Designing a minibinder against a TolC family protein

The target is a TolC family protein from Bacteroidota, and the sequence used may be just one domain of it. The binding site is a helical surface between its residues 30 and 73, with both hydrophobic and polar side chains.

Target sequence: MLTGNTKIRIILKKRIAVFEKSAEQANENYRITKNKYDNGLATMTELLDADAAQISANVGVINAKADAALAYRKLLQTTGTLTIK

Starting binder, 72 residues: SLEKVIEAILEELEKSGDVSPEAIEIFKIILDELLKYFKKRKKGSPHPEMEIRAEKIIIKNVENIVKKIKKA

Modelled complex:
Amino acid sequence: MLTGNTKIRIILKKRIAVFEKSAEQANENYRITKNKYDNGLATMTELLDADAAQISANVGVINAKADAALAYRKLLQTTGTLTIK
Amino acid sequence: SLEKVIEAILEELEKSGDVSPEAIEIFKIILDELLKYFKKRKKGSPHPEMEIRAEKIIIKNVENIVKKIKKA
């Protein structure tokens, strides 16, 4: 049963997918808001807020990948210590 | 510029000796993705204020990743 490492990698990949979906939703909301702004149906403040949300969500995907790589590296350190020693 | 700030952060992290070479390589890949995102975004920004805000969010994000890497 290999399973702690495999389960953690699956969990980390699922977390990345959640962030990717969130970024897709934020990007779509920005596109809609910009169209409204260009037609006088949204304020500059609404556009800036949608843009900030878009940036944060896309950066969140990159962060989730970073978290996964670092968490997996930390797991290998801990598992290697327990396995080798 | 964002590139210069990121380069300075990376240099400081490498000099500190607190982080393994493997973790540094992971960090470089992440920085590359952030810079690619910023460059792609800059072409489409309708207002200069959006670029400024994007840069600040990315820099803060890089600083947060550095904290996580130093704890690893």

The binder faces the site with helices 2 and 3 and nearby loops. All structures here are predicted, and every outcome is computed from them rather than measured. Mutations are always in the binder. Each mutant is made from and compared with the reference, the best design so far.

What does A54N, in helix 3, do to the starting design?

Result: Predicted affinity falls. Like alanine, asparagine rests against target I55. Elsewhere, binder R41 gains a hydrogen bond to target Q54, while binder E33 loses contact with target I62. A larger, polar group is probably a poor match for the hydrophobic I55.

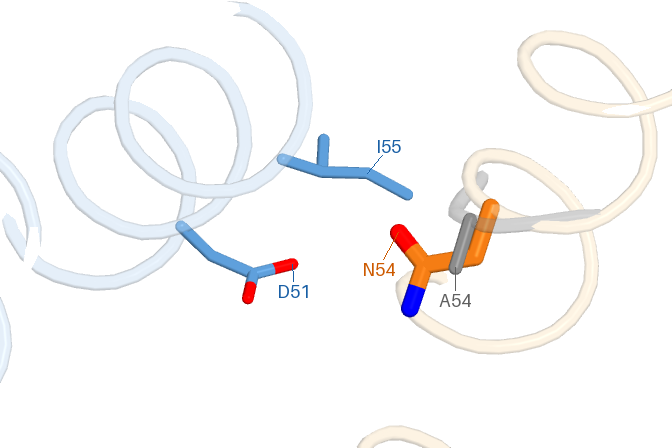
A54N beside target D51 and I55, with the old side chain in gray, the new one in orange and target residues in blue. The close-ups each come from a single predicted structure, whose polar contacts are dashed; some don't hold up in repeat predictions, and the text doesn't count them.

How does Y37V in helix 2 fare together with R53L in helix 3?

Result: The mutant scores level with the reference. The tyrosine lies against target I55 and N58, whereas valine meets N58 and I62. Position 53 trades target L48 for A52, and binder I26 leaves target A69. The new contacts may offset those lost.

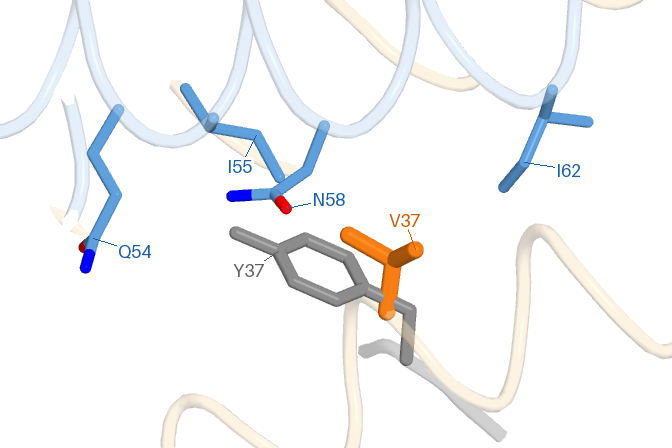
Y37V with target Q54, I55, N58 and I62.

What follows from E33Y in helix 2 and I58M in helix 3?

Result: The modelled interface deteriorates. Tyrosine keeps glutamate's contact with target I62. Position 58 only grazes target V59 before, and I55 and V59 after. Binder Y37 loses its contact with target I55, which may contribute, but neither mutation can be blamed individually.

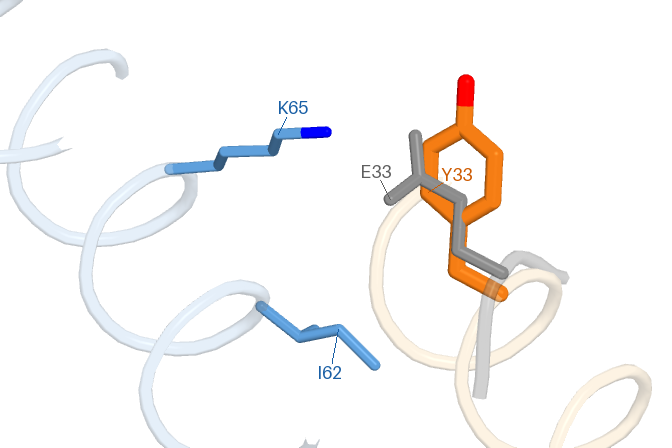
E33Y near target I62 and K65.

What about reversing a charge with E33K alone?

Result: Predicted affinity holds steady. Lysine leans on target I62 as glutamate does, suggesting that this contact relies on the side chain's carbon stem more than its charge.

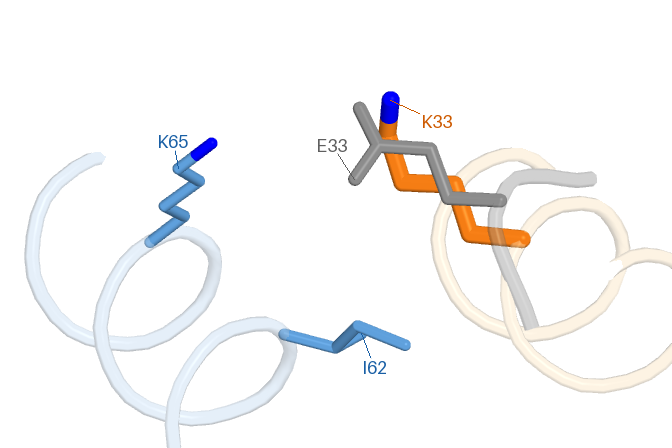
E33K near target I62 and K65.

How does M50Q, early in helix 3, compare?

Result: The mutation is predicted to stabilize the complex, and this mutant becomes the reference. Methionine sits against target Y30, L48 and D51. Glutamine hydrogen-bonds to Y30 and D51 while nestling against L47 and D51. Its amide, on a side chain of similar length, satisfies polar groups that methionine merely covers. That likely explains the gain, which comes even though binder P46 loses contact with target K34.

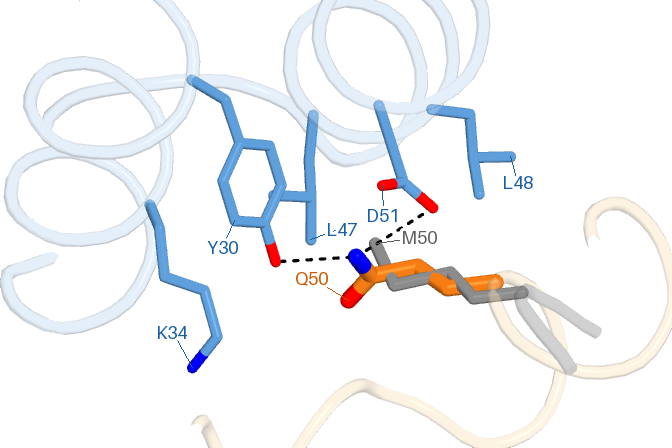
M50Q among target Y30, K34, L47, L48 and D51.

What is the effect of P46K, in the loop between helices 2 and 3?

Result: The modelled interface is essentially unchanged. Proline just brushes target K34 and lysine just brushes target Y30, so little seems to be at stake here. The salt bridge from binder K68 to target D67 also disappears, with no evident net cost.

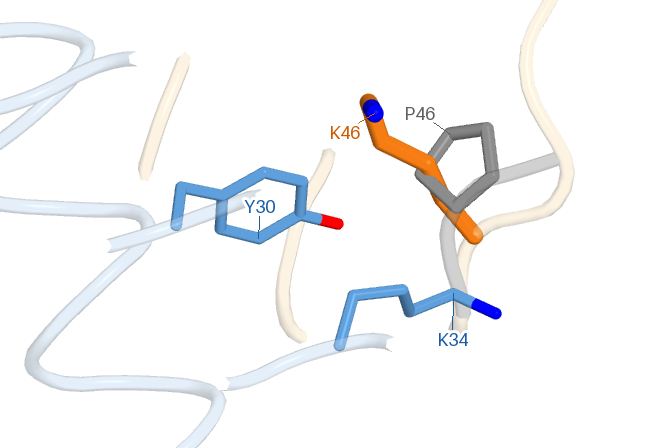
P46K near target Y30 and K34.

How do E22P and E33K in helix 2 combine with R53A in helix 3?

Result: The mutant scores about the same as the reference. Proline settles against target R73, which E22 only skims in the current reference, and K33 keeps the contact with target I62. Alanine gives up arginine's contact with target L48, while binder H47 gains one with target Y37. Gains and losses may cancel.

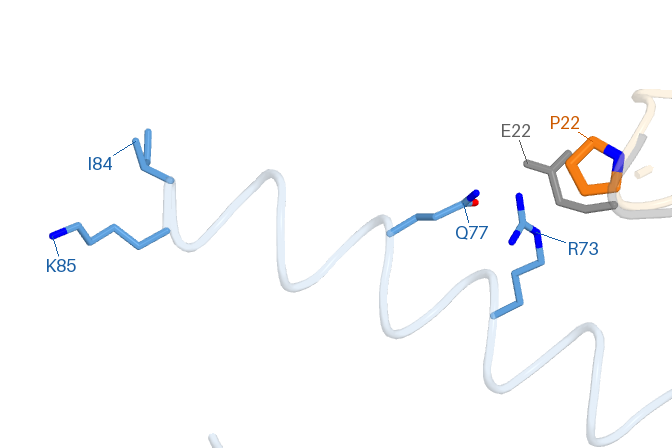
E22P with target R73, Q77, I84 and K85.

What happens with A23F and I26E in helix 2, plus A54W in helix 3?

Result: Predicted affinity falls sharply. F23 reaches target A69, L70 and R73, where alanine makes no lasting contact. Position 26 keeps target A69 but swaps L70 for a salt bridge with R73. W54 retains target I55 and hydrogen-bonds to target D51.

Despite these additions, binder Q50 loses its hydrogen bond to target Y30 and its contact with L47, and binder I30 moves from target A66 to K65. The bulky tryptophan may crowd Q50, though the other mutations could share the blame.

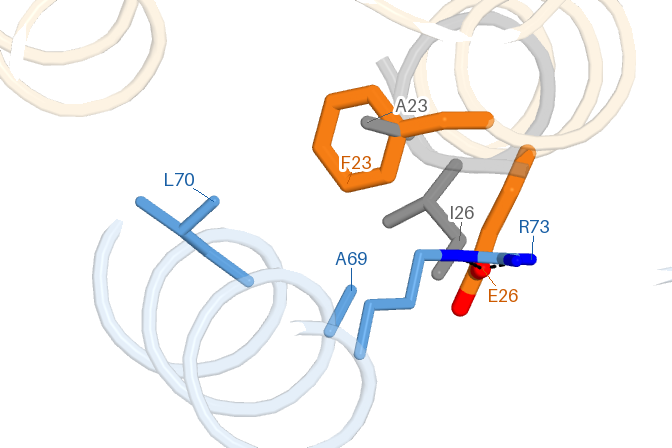
I26E and A23F with target A69, L70 and R73, the old binder laid onto the new pose.

Where do E49R and I65V, both in helix 3, leave the design?

Result: The pair scores above the reference and replaces it. Position 49 lies against target L48 before and after, and position 65 remains at the fringe of target N63. Binder Q50 gains contact with L48, and binder R53 forms a salt bridge with target D49. A positive charge may suit this acidic neighborhood better than glutamate, but neither mutation is tested alone.

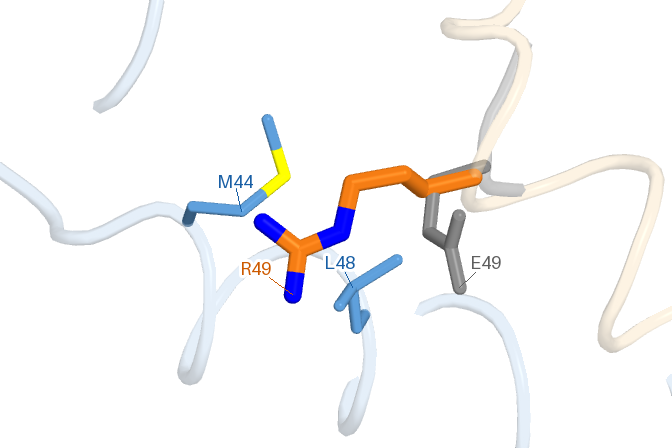
E49R beside target M44 and L48.

What comes of E22D and L34F in helix 2, with P46K in the loop?

Result: Predicted affinity hardly moves. Aspartate pairs with target R73 as glutamate does in this reference, and phenylalanine covers target V59 and I62 as leucine does. K46 comes only faintly into contact. Binder E33 gains a salt bridge to target K65 while binder R53 loses its own to target D49, among other exchanges that seem to balance.

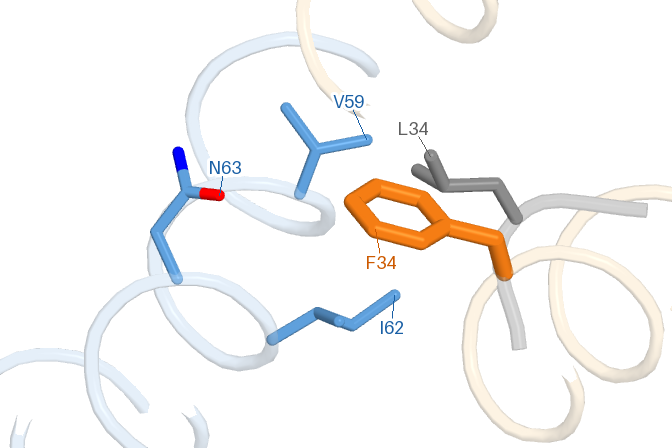
L34F with target V59, I62 and N63.

How does L34F fare alongside I30T in helix 2 and I57V in helix 3?

Result: The modelled interface improves, and the mutant becomes the reference. T30 stays on target A66, F34 stays on V59 and I62, and V57 keeps I55 but releases A52. Binder R53 now lies against target A52 and I55, and binder E33 forms a salt bridge with target K65. A few contacts go, including binder Y37 with target I55.

The smaller side chains at 30 and 57 may let their neighbors settle around the target. L34F brought no net gain in the previous mutant, and no single mutation can be credited here.

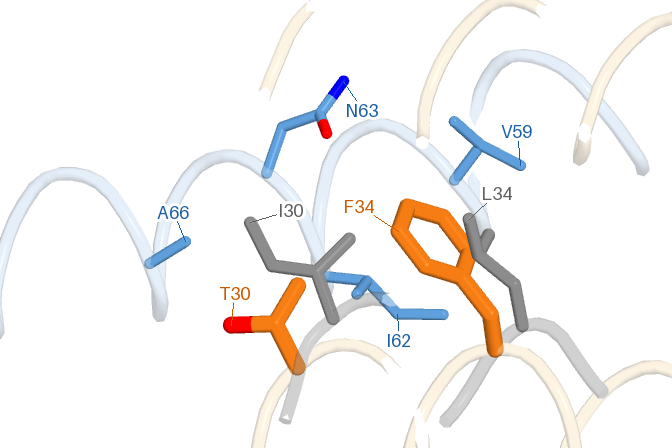
L34F and I30T with target V59, I62, N63 and A66.

What do E22Q and Y37K, both in helix 2, do?

Result: Predicted affinity falls. Lysine loses tyrosine's contact with target N58 and finds no stable partner, while position 22 drifts from the edge of target R73 to the edge of A69. The binder shifts as a whole, pulling its I26 off target A69 and L70 and its T30 off A66, though other contacts form. Since valine was tolerated at 37 earlier, that position may need some hydrophobic contact rather than a ring specifically.

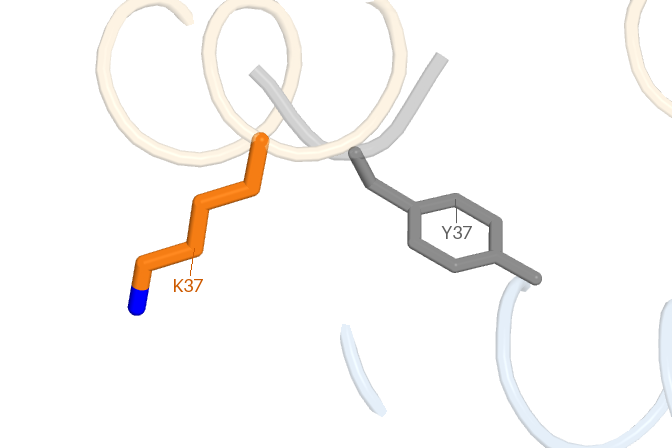
Y37K with the old binder laid onto the new pose and no target residue close enough to be drawn.

How does I26F in helix 2 work with Q50Y and R53I in helix 3?

Result: The mutant scores far below the reference. Y50 spreads over target L48, D51, A52 and I55 but lacks glutamine's hydrogen bonds to Y30 and D51. I53 loses arginine's hydrogen bond to the target L48 backbone and scarcely reaches I55. F26 keeps target A69 and L70 and exchanges R73 for A66. The added hydrophobic surface apparently cannot replace the lost polar bonds.

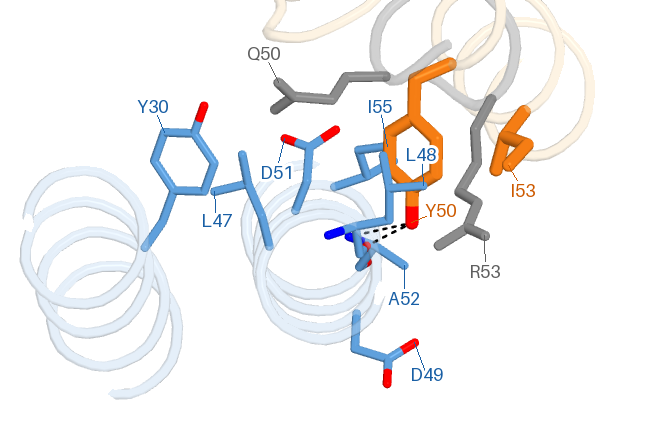
Q50Y and R53I among target Y30, L47, L48, D49, D51, A52 and I55.

What does E22Y, at the start of helix 2, change by itself?

Result: The modelled interface neither improves nor deteriorates. Tyrosine lies against target R73, which glutamate only grazes in this reference. With proline and aspartate also accepted in earlier mutants, this edge position appears permissive.

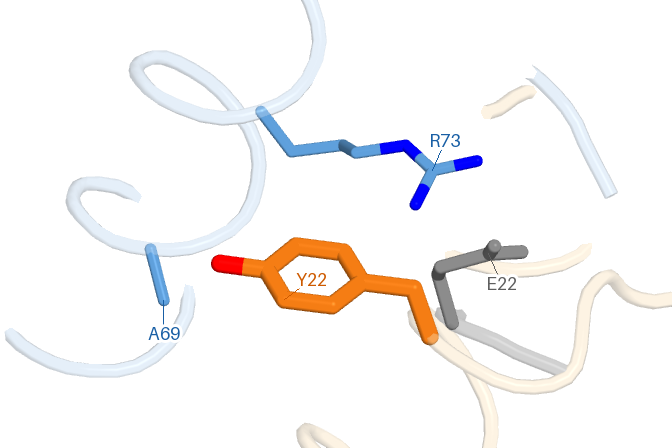
E22Y near target A69 and R73.

What is the outcome of N61V and K68H, late in helix 3?

Result: The pair is predicted to destabilize the complex greatly. Valine keeps asparagine's contact with target V59 but cannot form its hydrogen bond to N63. The shorter, mostly neutral histidine loses lysine's salt bridge to target D67. That bridge vanished without evident cost in the P46K mutant, so N61V is the stronger suspect, although it is not isolated.

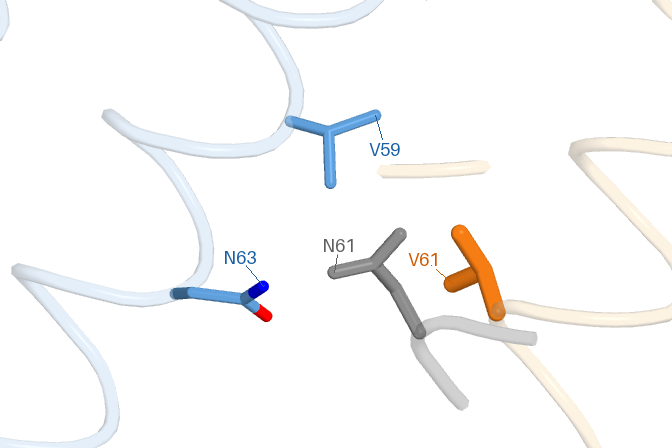
N61V beside target V59 and N63.

How do R49V, Q50Y and K68Y, all in helix 3, compare?

Result: Predicted affinity falls steeply. Valine hardly reaches target L48, on which arginine rests. Y50 touches target L48 and D51 without glutamine's hydrogen bonds, and Y68 replaces the salt bridge to target D67 with a contact to L70. Losing polar partners at both ends of the helix plausibly accounts for the drop.

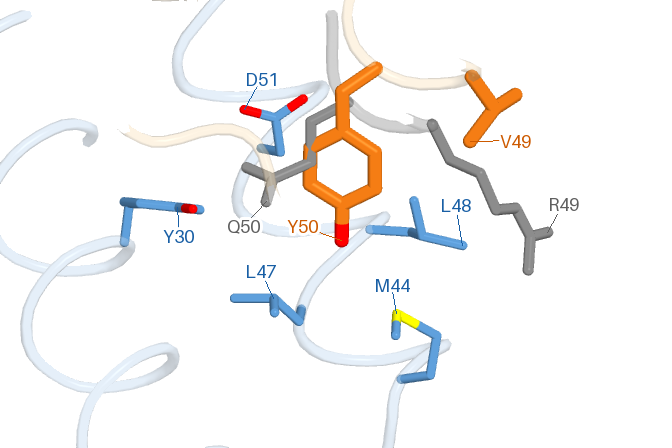
Q50Y and R49V with target Y30, M44, L47, L48 and D51.

What about H47Y in the loop, with Q50Y and V65E in helix 3?

Result: The modelled interface deteriorates badly. Position 47 moves from target M44 to K34. Y50 contacts target L47, L48 and D51, again without the hydrogen bonds. E65 brings a negative charge close to target D67, which probably repels it. Every mutant containing Q50Y fares far worse, which points to that mutation, though it never appears alone.

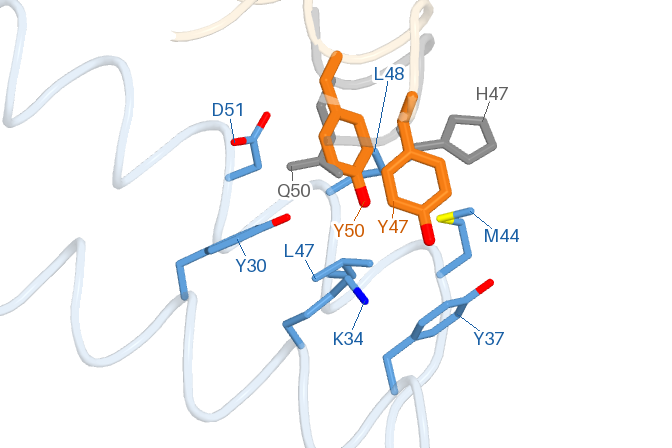
Q50Y and H47Y with target Y30, K34, Y37, M44, L47, L48 and D51.

What is the effect of K4D and I6L in helix 1, with D18K in the following loop?

Result: The mutant scores on a par with the reference. None of these positions holds a contact with the target before or after, which likely explains why.

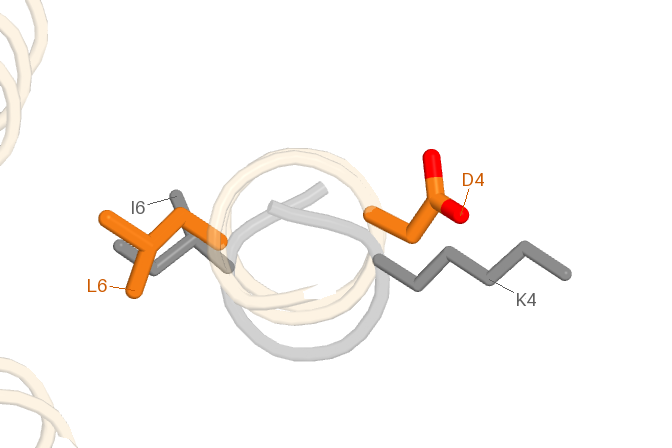
K4D and I6L, with no target residue close enough to be drawn.

The best design overall carries M50Q, E49R, I65V, I30T, L34F and I57V. It scores far above the starting design, and its interface is predicted with confidence.

Final binder: SLEKVIEAILEELEKSGDVSPEAIEIFKITLDEFLKYFKKRKKGSPHPRQEIRAEKVIIKNVENVVKKIKKA

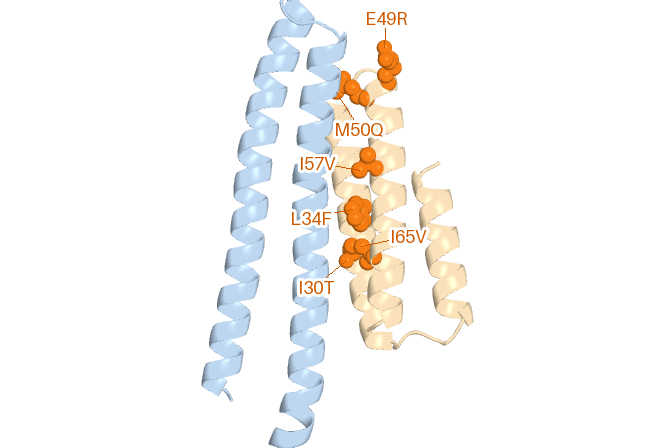
The whole final complex, with the target in pale blue, the binder in pale orange and side chains that differ from the start as orange spheres.

Against this target, the predictions favor a hydrophobic center with well-placed polar partners around it. The clearest preference is for glutamine at binder position 50, hydrogen-bonding to target Y30 and D51. Nearby in the best design, binder R41 pairs with target D51, H47 meets M44, and the arginines at 49 and 53 engage L48, although 53 accepted other side chains earlier.

In the center, the predictions favor small nonpolar residues at binder positions 54 and 57 against target I55, leucine or phenylalanine at 34 over V59 and I62, and tyrosine or valine at 37 against N58. Further along, they support asparagine at 61 for target N63. The best design also sets I26 against target A69 and L70, T30 against A66, E33 against K65 and K68 against D67. Binder positions 22 and 46 and the tested sites in helix 1 appear tolerant.

The predictions disfavor asparagine at 54. On evidence from combined mutations, they also argue against tyrosine at 50, tryptophan at 54, lysine at 37, valine at 61 and an acidic residue at 65, close to target D67.